Designing a minibinder for a DUF2513 protein

The target is a DUF2513 domain-containing protein from Gammaproteobacteria.

Target sequence: MSDIHIEDFYKDVAKILAQLYGCFPRKSILYVEDIAGPDAPDEFGLHSERHQACFGTMVWLAESGYLQYGETIRQEALDQACLTHKGFTLLSTRATFVADGSIDQSAGEHAGETRAALAAEPGRGITYNINQLRQALKSRSSSLIRQTVHQLLLESRHHR

Starting binder sequence: SPAEERRRRLRRFFRARDGEIYDFFTELIRFYKARGELELAMAAAEILRAEDRELDALIDAAQ

In silico complex, binder last:
Amino acid sequence: MSDIHIEDFYKDVAKILAQLYGCFPRKSILYVEDIAGPDAPDEFGLHSERHQACFGTMVWLAESGYLQYGETIRQEALDQACLTHKGFTLLSTRATFVADGSIDQSAGEHAGETRAALAAEPGRGITYNINQLRQALKSRSSSLIRQTVHQLLLESRHHR
Amino acid sequence: SPAEERRRRLRRFFRARDGEIYDFFTELIRFYKARGELELAMAAAEILRAEDRELDALIDAAQ
Repeated sequence: MSDIHIEDFYKDVAKILAQLYGCFPRKSILYVEDIAGPDAPDEFGLHSERHQACFGTMVWLAESGYLQYGETIRQEALDQACLTHKGFTLLSTRATFVADGSIDQSAGEHAGETRAALAAEPGRGITYNINQLRQALKSRSSSLIRQTVHQLLLESRHHR
Repeated sequence: SPAEERRRRLRRFFRARDGEIYDFFTELIRFYKARGELELAMAAAEILRAEDRELDALIDAAQ
């Protein structure tokens, strides 16, 4: 059985990055409930584990350099949120995996070069990382979302 | 409406400024819950609820 909180992490990252890309470069309020859905706090008013995990992912993305924000609004939102240079350029980079949403783990370097060359030619389908991310979200496939986000985080490590 | 927009801005302004206090009491609640000190956990939770009620009353009075 996979760790459910890690599967939620990948889904939350995908949704957060896609939302911030859609309003880039405008700063916006990033609400936890827009990503994780309505909260169900306990009898003490503590946020659910799901809500806390999503908020933690937002803060982690900021600490890791993918987004910036001005201030937190308790554990409910990040105010003045926007993708960083690192986050925006990662999503605006051409995808390194197959156009049908598959990730070629055995030929990644050569497959990435081939797809980059094809994407540069007129009349070819150009696929960017943001397009792959949005396709993974539309598929509602947890495994595709996980694969897509994981690959993005690996790529950004090499572009520091 | 302009009044509802002002209310939302005021609430957001205060909640952005009380974040450290909110985080402290939230962790205090978790600490007492984990130890089984449920009366102390609820007392800490009531402090936050009382502040929220006071904020809402202040905002409502400004309407």

Every structure here is a computed model, and every binding outcome is a prediction from such models rather than a measurement.

Q: What do D23→A and I29→W, in the binder's first helix, do?

A: The mutant is predicted to bind far more weakly than the start, which remains the incumbent. Binder I29 rested against target F44 and L46, while D23 grazed target Q75. Tryptophan may be too bulky, but the mutant cannot be placed reliably.

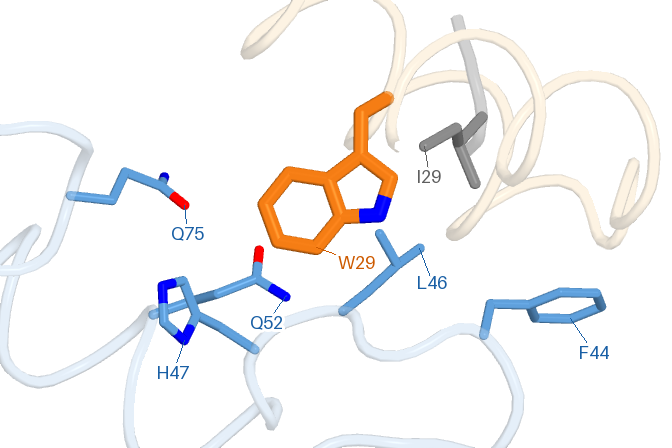
I29→W near target F44 and L46, with the old side chain gray, the new one orange and target residues blue. These views use one predicted model apiece and draw its polar contacts as dashes; the text goes by what most predictions agree on, which may be fewer bonds.

Q: What about D18→E, D23→K and I29→D?

A: Predicted affinity is far lower. The pose is uncertain, but aspartate would put a charge beside hydrophobic target F44 and L46, and lengthening D18 may disturb its salt bridge to target R74.

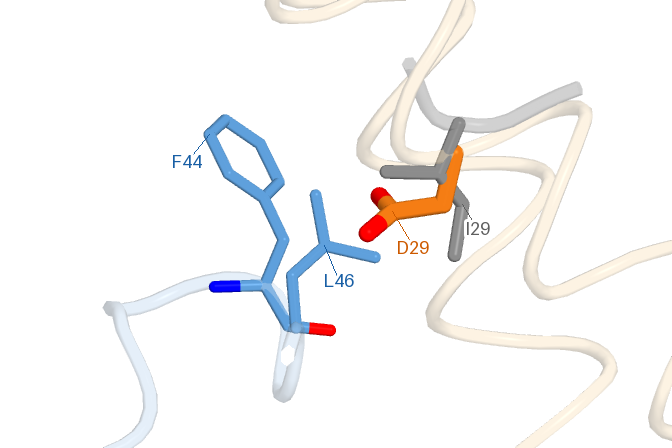
I29→D, overlaid on the earlier pose, beside target F44 and L46.

Q: How do Y22→E and K33→Q, both in the first helix, fare?

A: The calculation strongly disfavors them. Y22 hydrogen-bonded to target H47 and lay against R74 and Q75; K33 paired with target D42 and touched F44. Either role may be lost, though no dependable complex emerges.

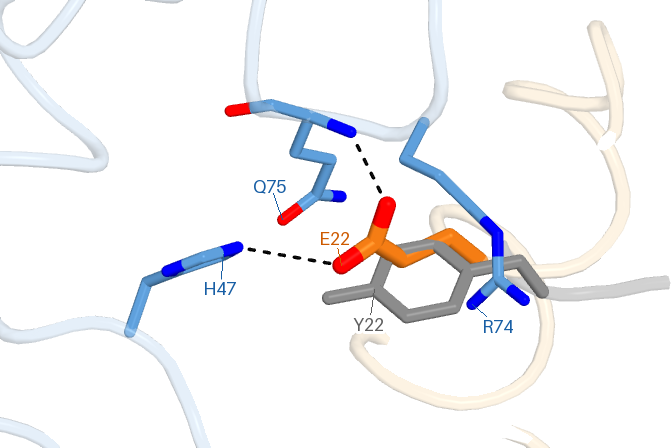
Y22→E with target H47, R74 and Q75.

Q: What if D18→W accompanies A41→M in the second helix?

A: The mutant underperforms badly in silico. Tryptophan cannot keep the salt bridge to target R74, and methionine may crowd target F44 where alanine fitted. Without a trustworthy pose, this remains conjecture.

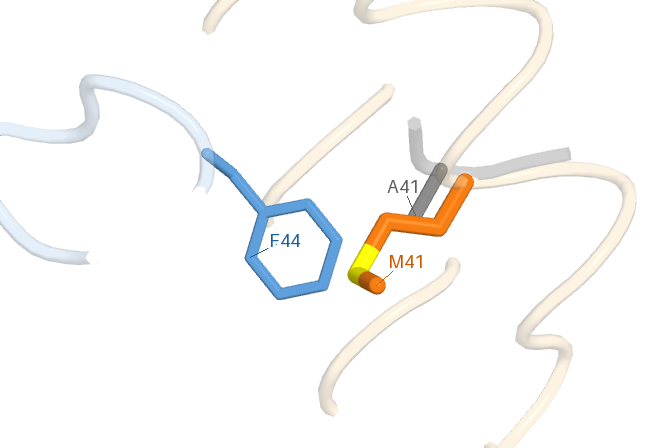
A41→M, overlaid on the earlier pose, beside target F44.

Q: What comes of A16→Q, I29→K and A41→L?

A: Predicted affinity is lower. A16 only brushed target E71 and T72, whereas binder I29 and A41 both met target F44. Charge and bulk may suit that aromatic ring poorly, but the new geometry is unresolved.

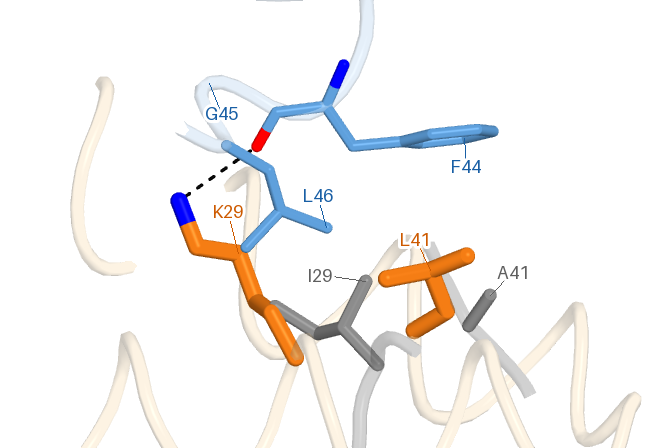
I29→K and A41→L around target F44, G45 and L46.

Q: How do A16→T and E51→M compare with the start?

A: They outperform it in silico, giving a new incumbent. Threonine settles against target E71, which alanine hardly reached. That may explain the gain, although position 51, without steady target contact before or after, could contribute indirectly.

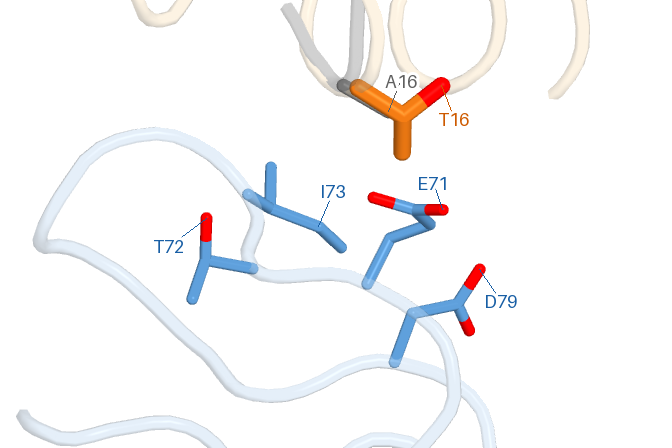
A16→T near target E71, T72, I73 and D79.

Q: What happens with R30→K and D52→Q, one in each helix?

A: The mutant is predicted to bind more weakly. K30 keeps the hydrogen bond to target Q52 and adds contact with L46. Binder Q52 touches target R74 but lacks aspartate's salt bridge, the likelier cost.

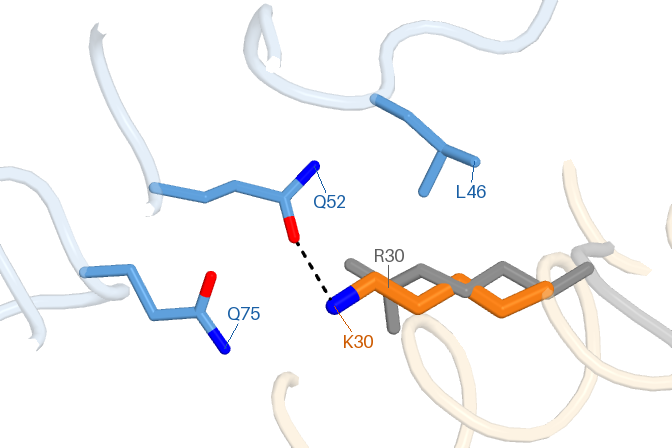
R30→K with target L46, Q52 and Q75.

Q: What about G19→T and D23→N, a turn apart on the first helix?

A: Predicted affinity is higher, and both join the incumbent. Where glycine had no steady contact, T19 hydrogen-bonds to the backbone of target T72 and R74 and leans on R74. N23 and the unchanged binder T26 now hydrogen-bond to target Q75. This network appears to outweigh binder R30's lost bond to target Q52.

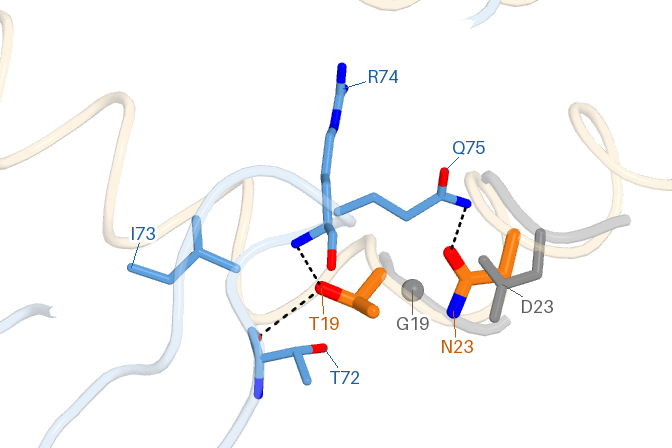
G19→T and D23→N along target T72, I73, R74 and Q75.

Q: What do R12→N and Y22→E do?

A: The mutant is predicted to bind far more weakly. N12 hydrogen-bonds to target Y31 but leaves target I29. E22 gives up target Q75 and forms a salt bridge with R74, while binder D18 and T19 lose their hold on that arginine. The new acid may compete with existing partners.

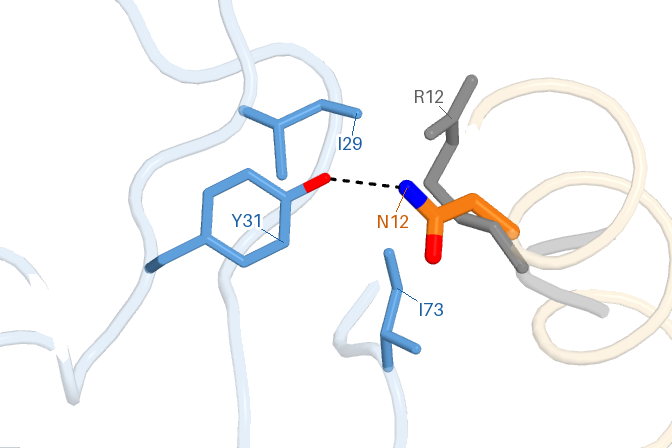
R12→N beside target I29, Y31 and I73.

Q: How does a mutant with T19→Q, N23→Q and L38→V fare?

A: It underperforms in silico. Q19 still hydrogen-bonds to target T72 and R74, and second-helix V38 meets target F44 more fully. However, binder positions 23 and 26 stop bonding to target Q75, and binder R49 releases the backbone of target E43. The longer glutamines may fit less neatly.

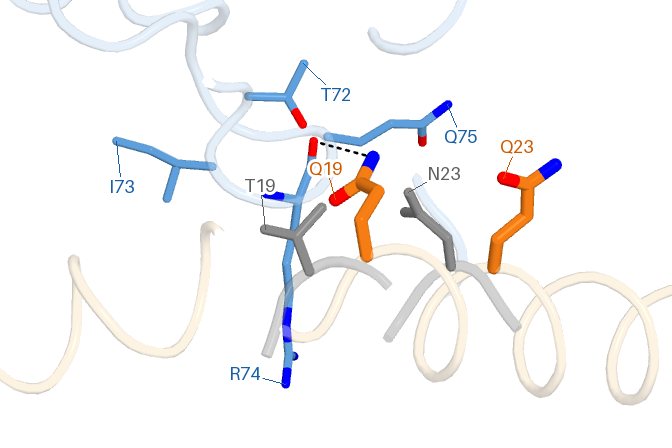
T19→Q and N23→Q near target T72, R74 and Q75.

Q: What follows from R15→K, T26→V and A41→E?

A: Predicted affinity is much lower. K15 preserves the salt bridge to target E76, but valine lacks the hydroxyl to bond with target Q75. E41 puts a charge against target F44, plausibly explaining why binder I29 and K33 leave that ring and K33 loses target D42.

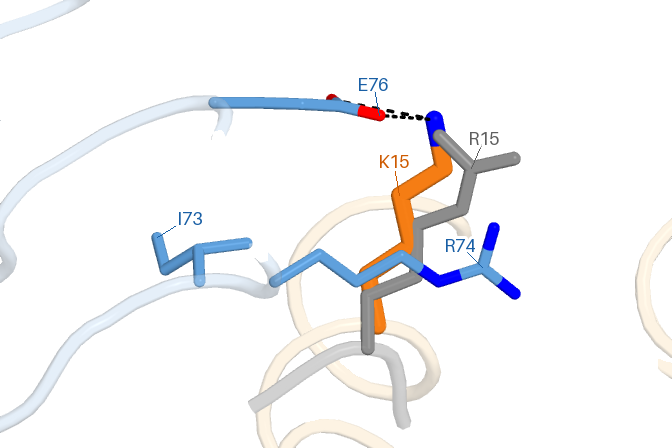
R15→K with target I73, R74 and E76.

Q: And F14→Y, D18→Q and N23→E?

A: The calculation disfavors them. Position 14 has no steady target contact either way. Q18 reduces the salt bridge with target R74 to a hydrogen bond, and neither E23 nor binder T26 bonds to target Q75. Either loss could be responsible.

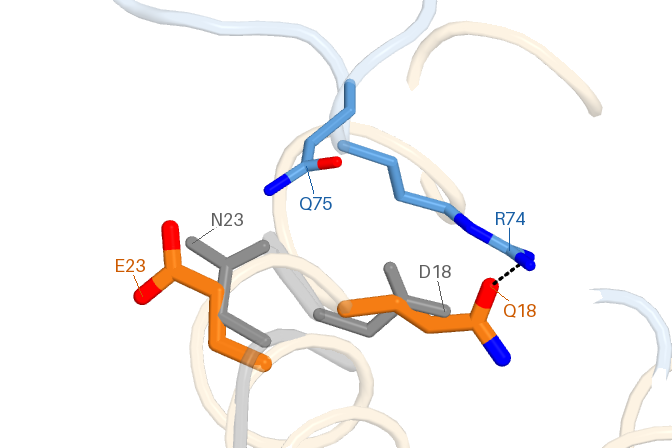
D18→Q and N23→E beside target R74 and Q75.

Q: What if T19→Q is paired with Y22→S?

A: Weaker binding is predicted. Q19 retains the backbone bonds and S22 hydrogen-bonds to target R74, but the ring's contact with target Q75 goes, and binder T26 loses target L46 and Q75. Serine is probably too small to replace tyrosine.

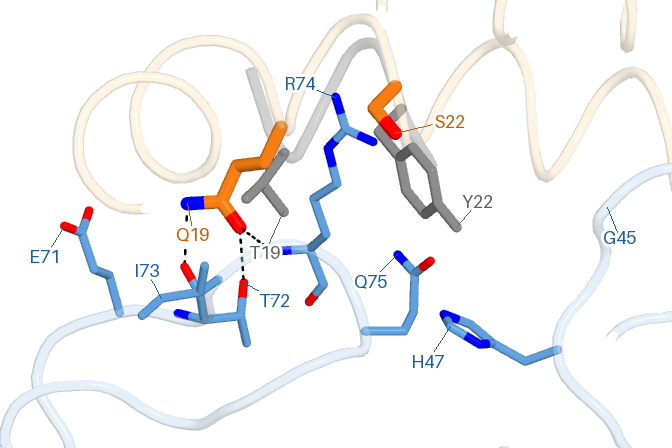
T19→Q and Y22→S among target H47, T72, R74 and Q75.

Q: How do N23→R and D52→V fare?

A: They underperform by a wide margin in silico. R23 finds no steady partner, and binder T26 also loses its bond to target Q75. Valine touches target R74 but cannot balance its charge. The polar grip on this loop seems to suffer at both sites.

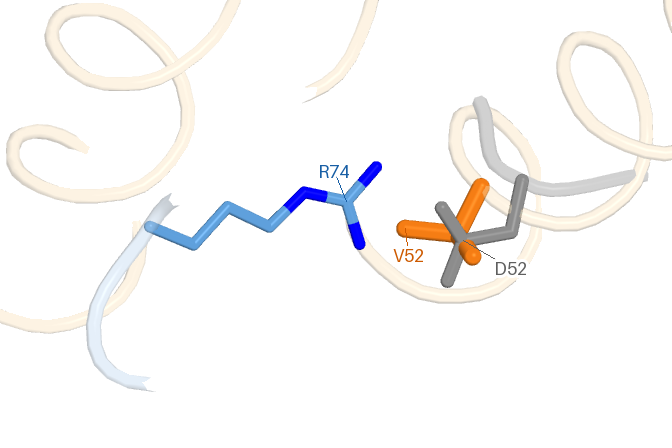
D52→V beside target R74.

Q: What comes of T16→K, E20→A and E46→N?

A: The mutant is predicted to bind more tightly and becomes the incumbent. Threonine simply rested on target E71; the longer, positive lysine forms salt bridges with E71 and D79 and lies against I73. That probably helps, though removing the binder's glutamates, neither in steady contact, may also suit this acidic site.

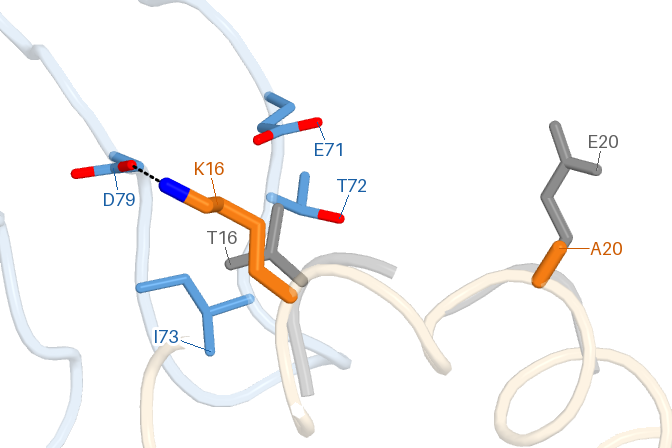
T16→K and E20→A with target E71, I73 and D79.

Q: What about T19→I and second-helix M42→F?

A: Predicted affinity is lower. F42 touches target E43 and F44 as methionine did. Isoleucine still meets target R74 but has no hydroxyl for the backbone hydrogen bonds, and binder N23 and T26 lose their bonds to target Q75. These polar losses are the likely cause.

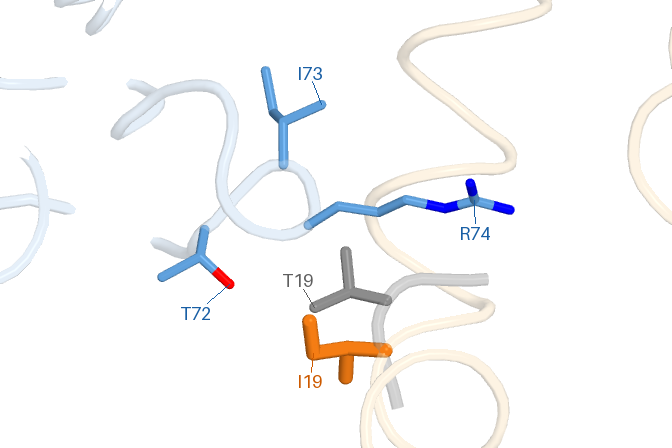
T19→I near target T72, I73 and R74.

Q: What happens with R15→A, A45→L and M51→G?

A: This mutant is heavily disfavored by the calculation. Alanine forfeits R15's salt bridge to target E76. L45 still touches target F44 but may crowd it, and glycine may loosen the second helix. Binder T19, Y22 and T26 also shed contacts, so no single cause stands out.

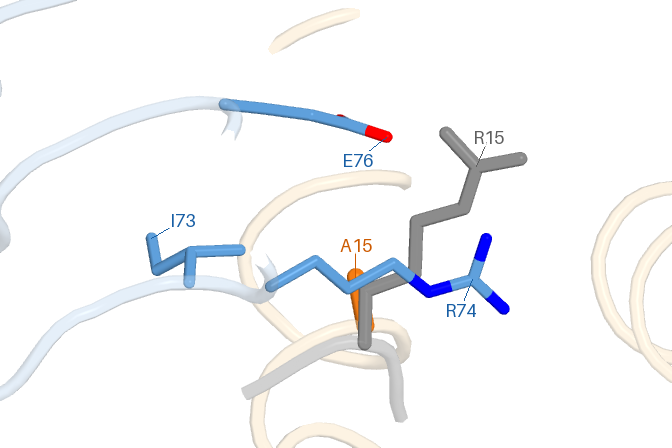
R15→A with target I73, R74 and E76.

Q: What do K16→R and D52→A do?

A: Much weaker binding is predicted. R16 keeps the salt bridge to target D79 but loses E71, and A52 no longer reaches target R74. The missing charge pairs probably account for the drop.

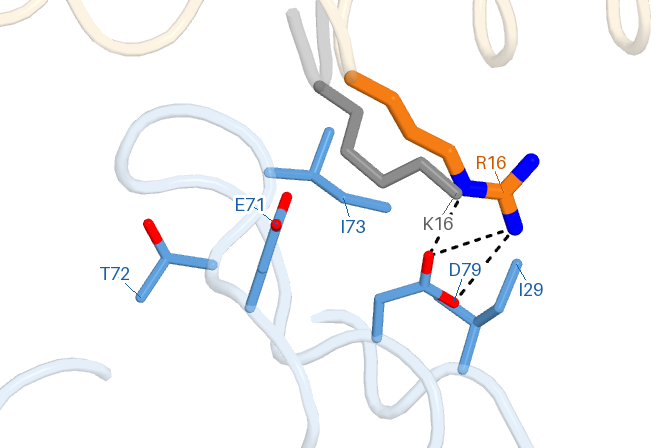
K16→R near target E71, I73 and D79.

Q: Which design comes out best overall?

A: The incumbent carrying A16→K (by way of threonine), G19→T, E20→A, D23→N, E46→N and E51→M. Its predicted affinity is far higher than the start's, and its interface is modeled confidently.

Final binder sequence: SPAEERRRRLRRFFRKRDTAIYNFFTELIRFYKARGELELAMAAANILRAMDRELDALIDAAQ

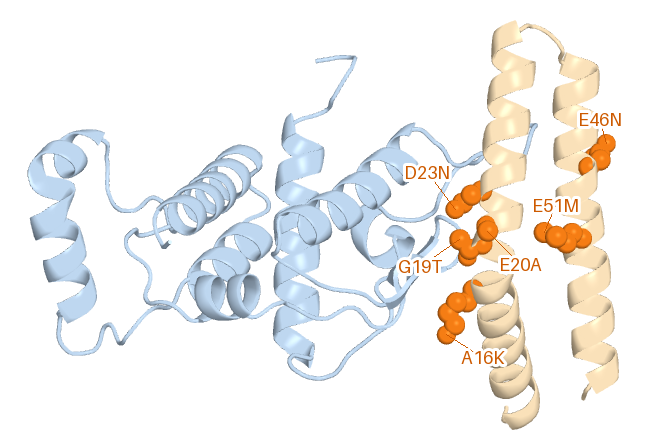
The final complex, with the target pale blue, the binder pale orange and side chains differing from the start as orange spheres.

Q: What does this target want from a binder?

A: The predictions favor matched charges: binder K16 for target E71 and D79, R15 for target E76, K33 for target D42, and aspartates at 18 and 52 for target R74. They favor compact polar side chains along the first helix, with T19 bonding to the target backbone and N23 and T26 to target Q75, beside the binder's aromatic Y22. Around target F44, they favor hydrophobic binder I29 and M42, with small alanines at 41 and 45.

They disfavor charge or extra bulk at binder positions 29 and 41, neutral residues at 18 and 52, long side chains at 23, and loss of Y22's ring or T19's hydroxyl. Because every mutant combines mutations, these preferences for individual positions are inferences.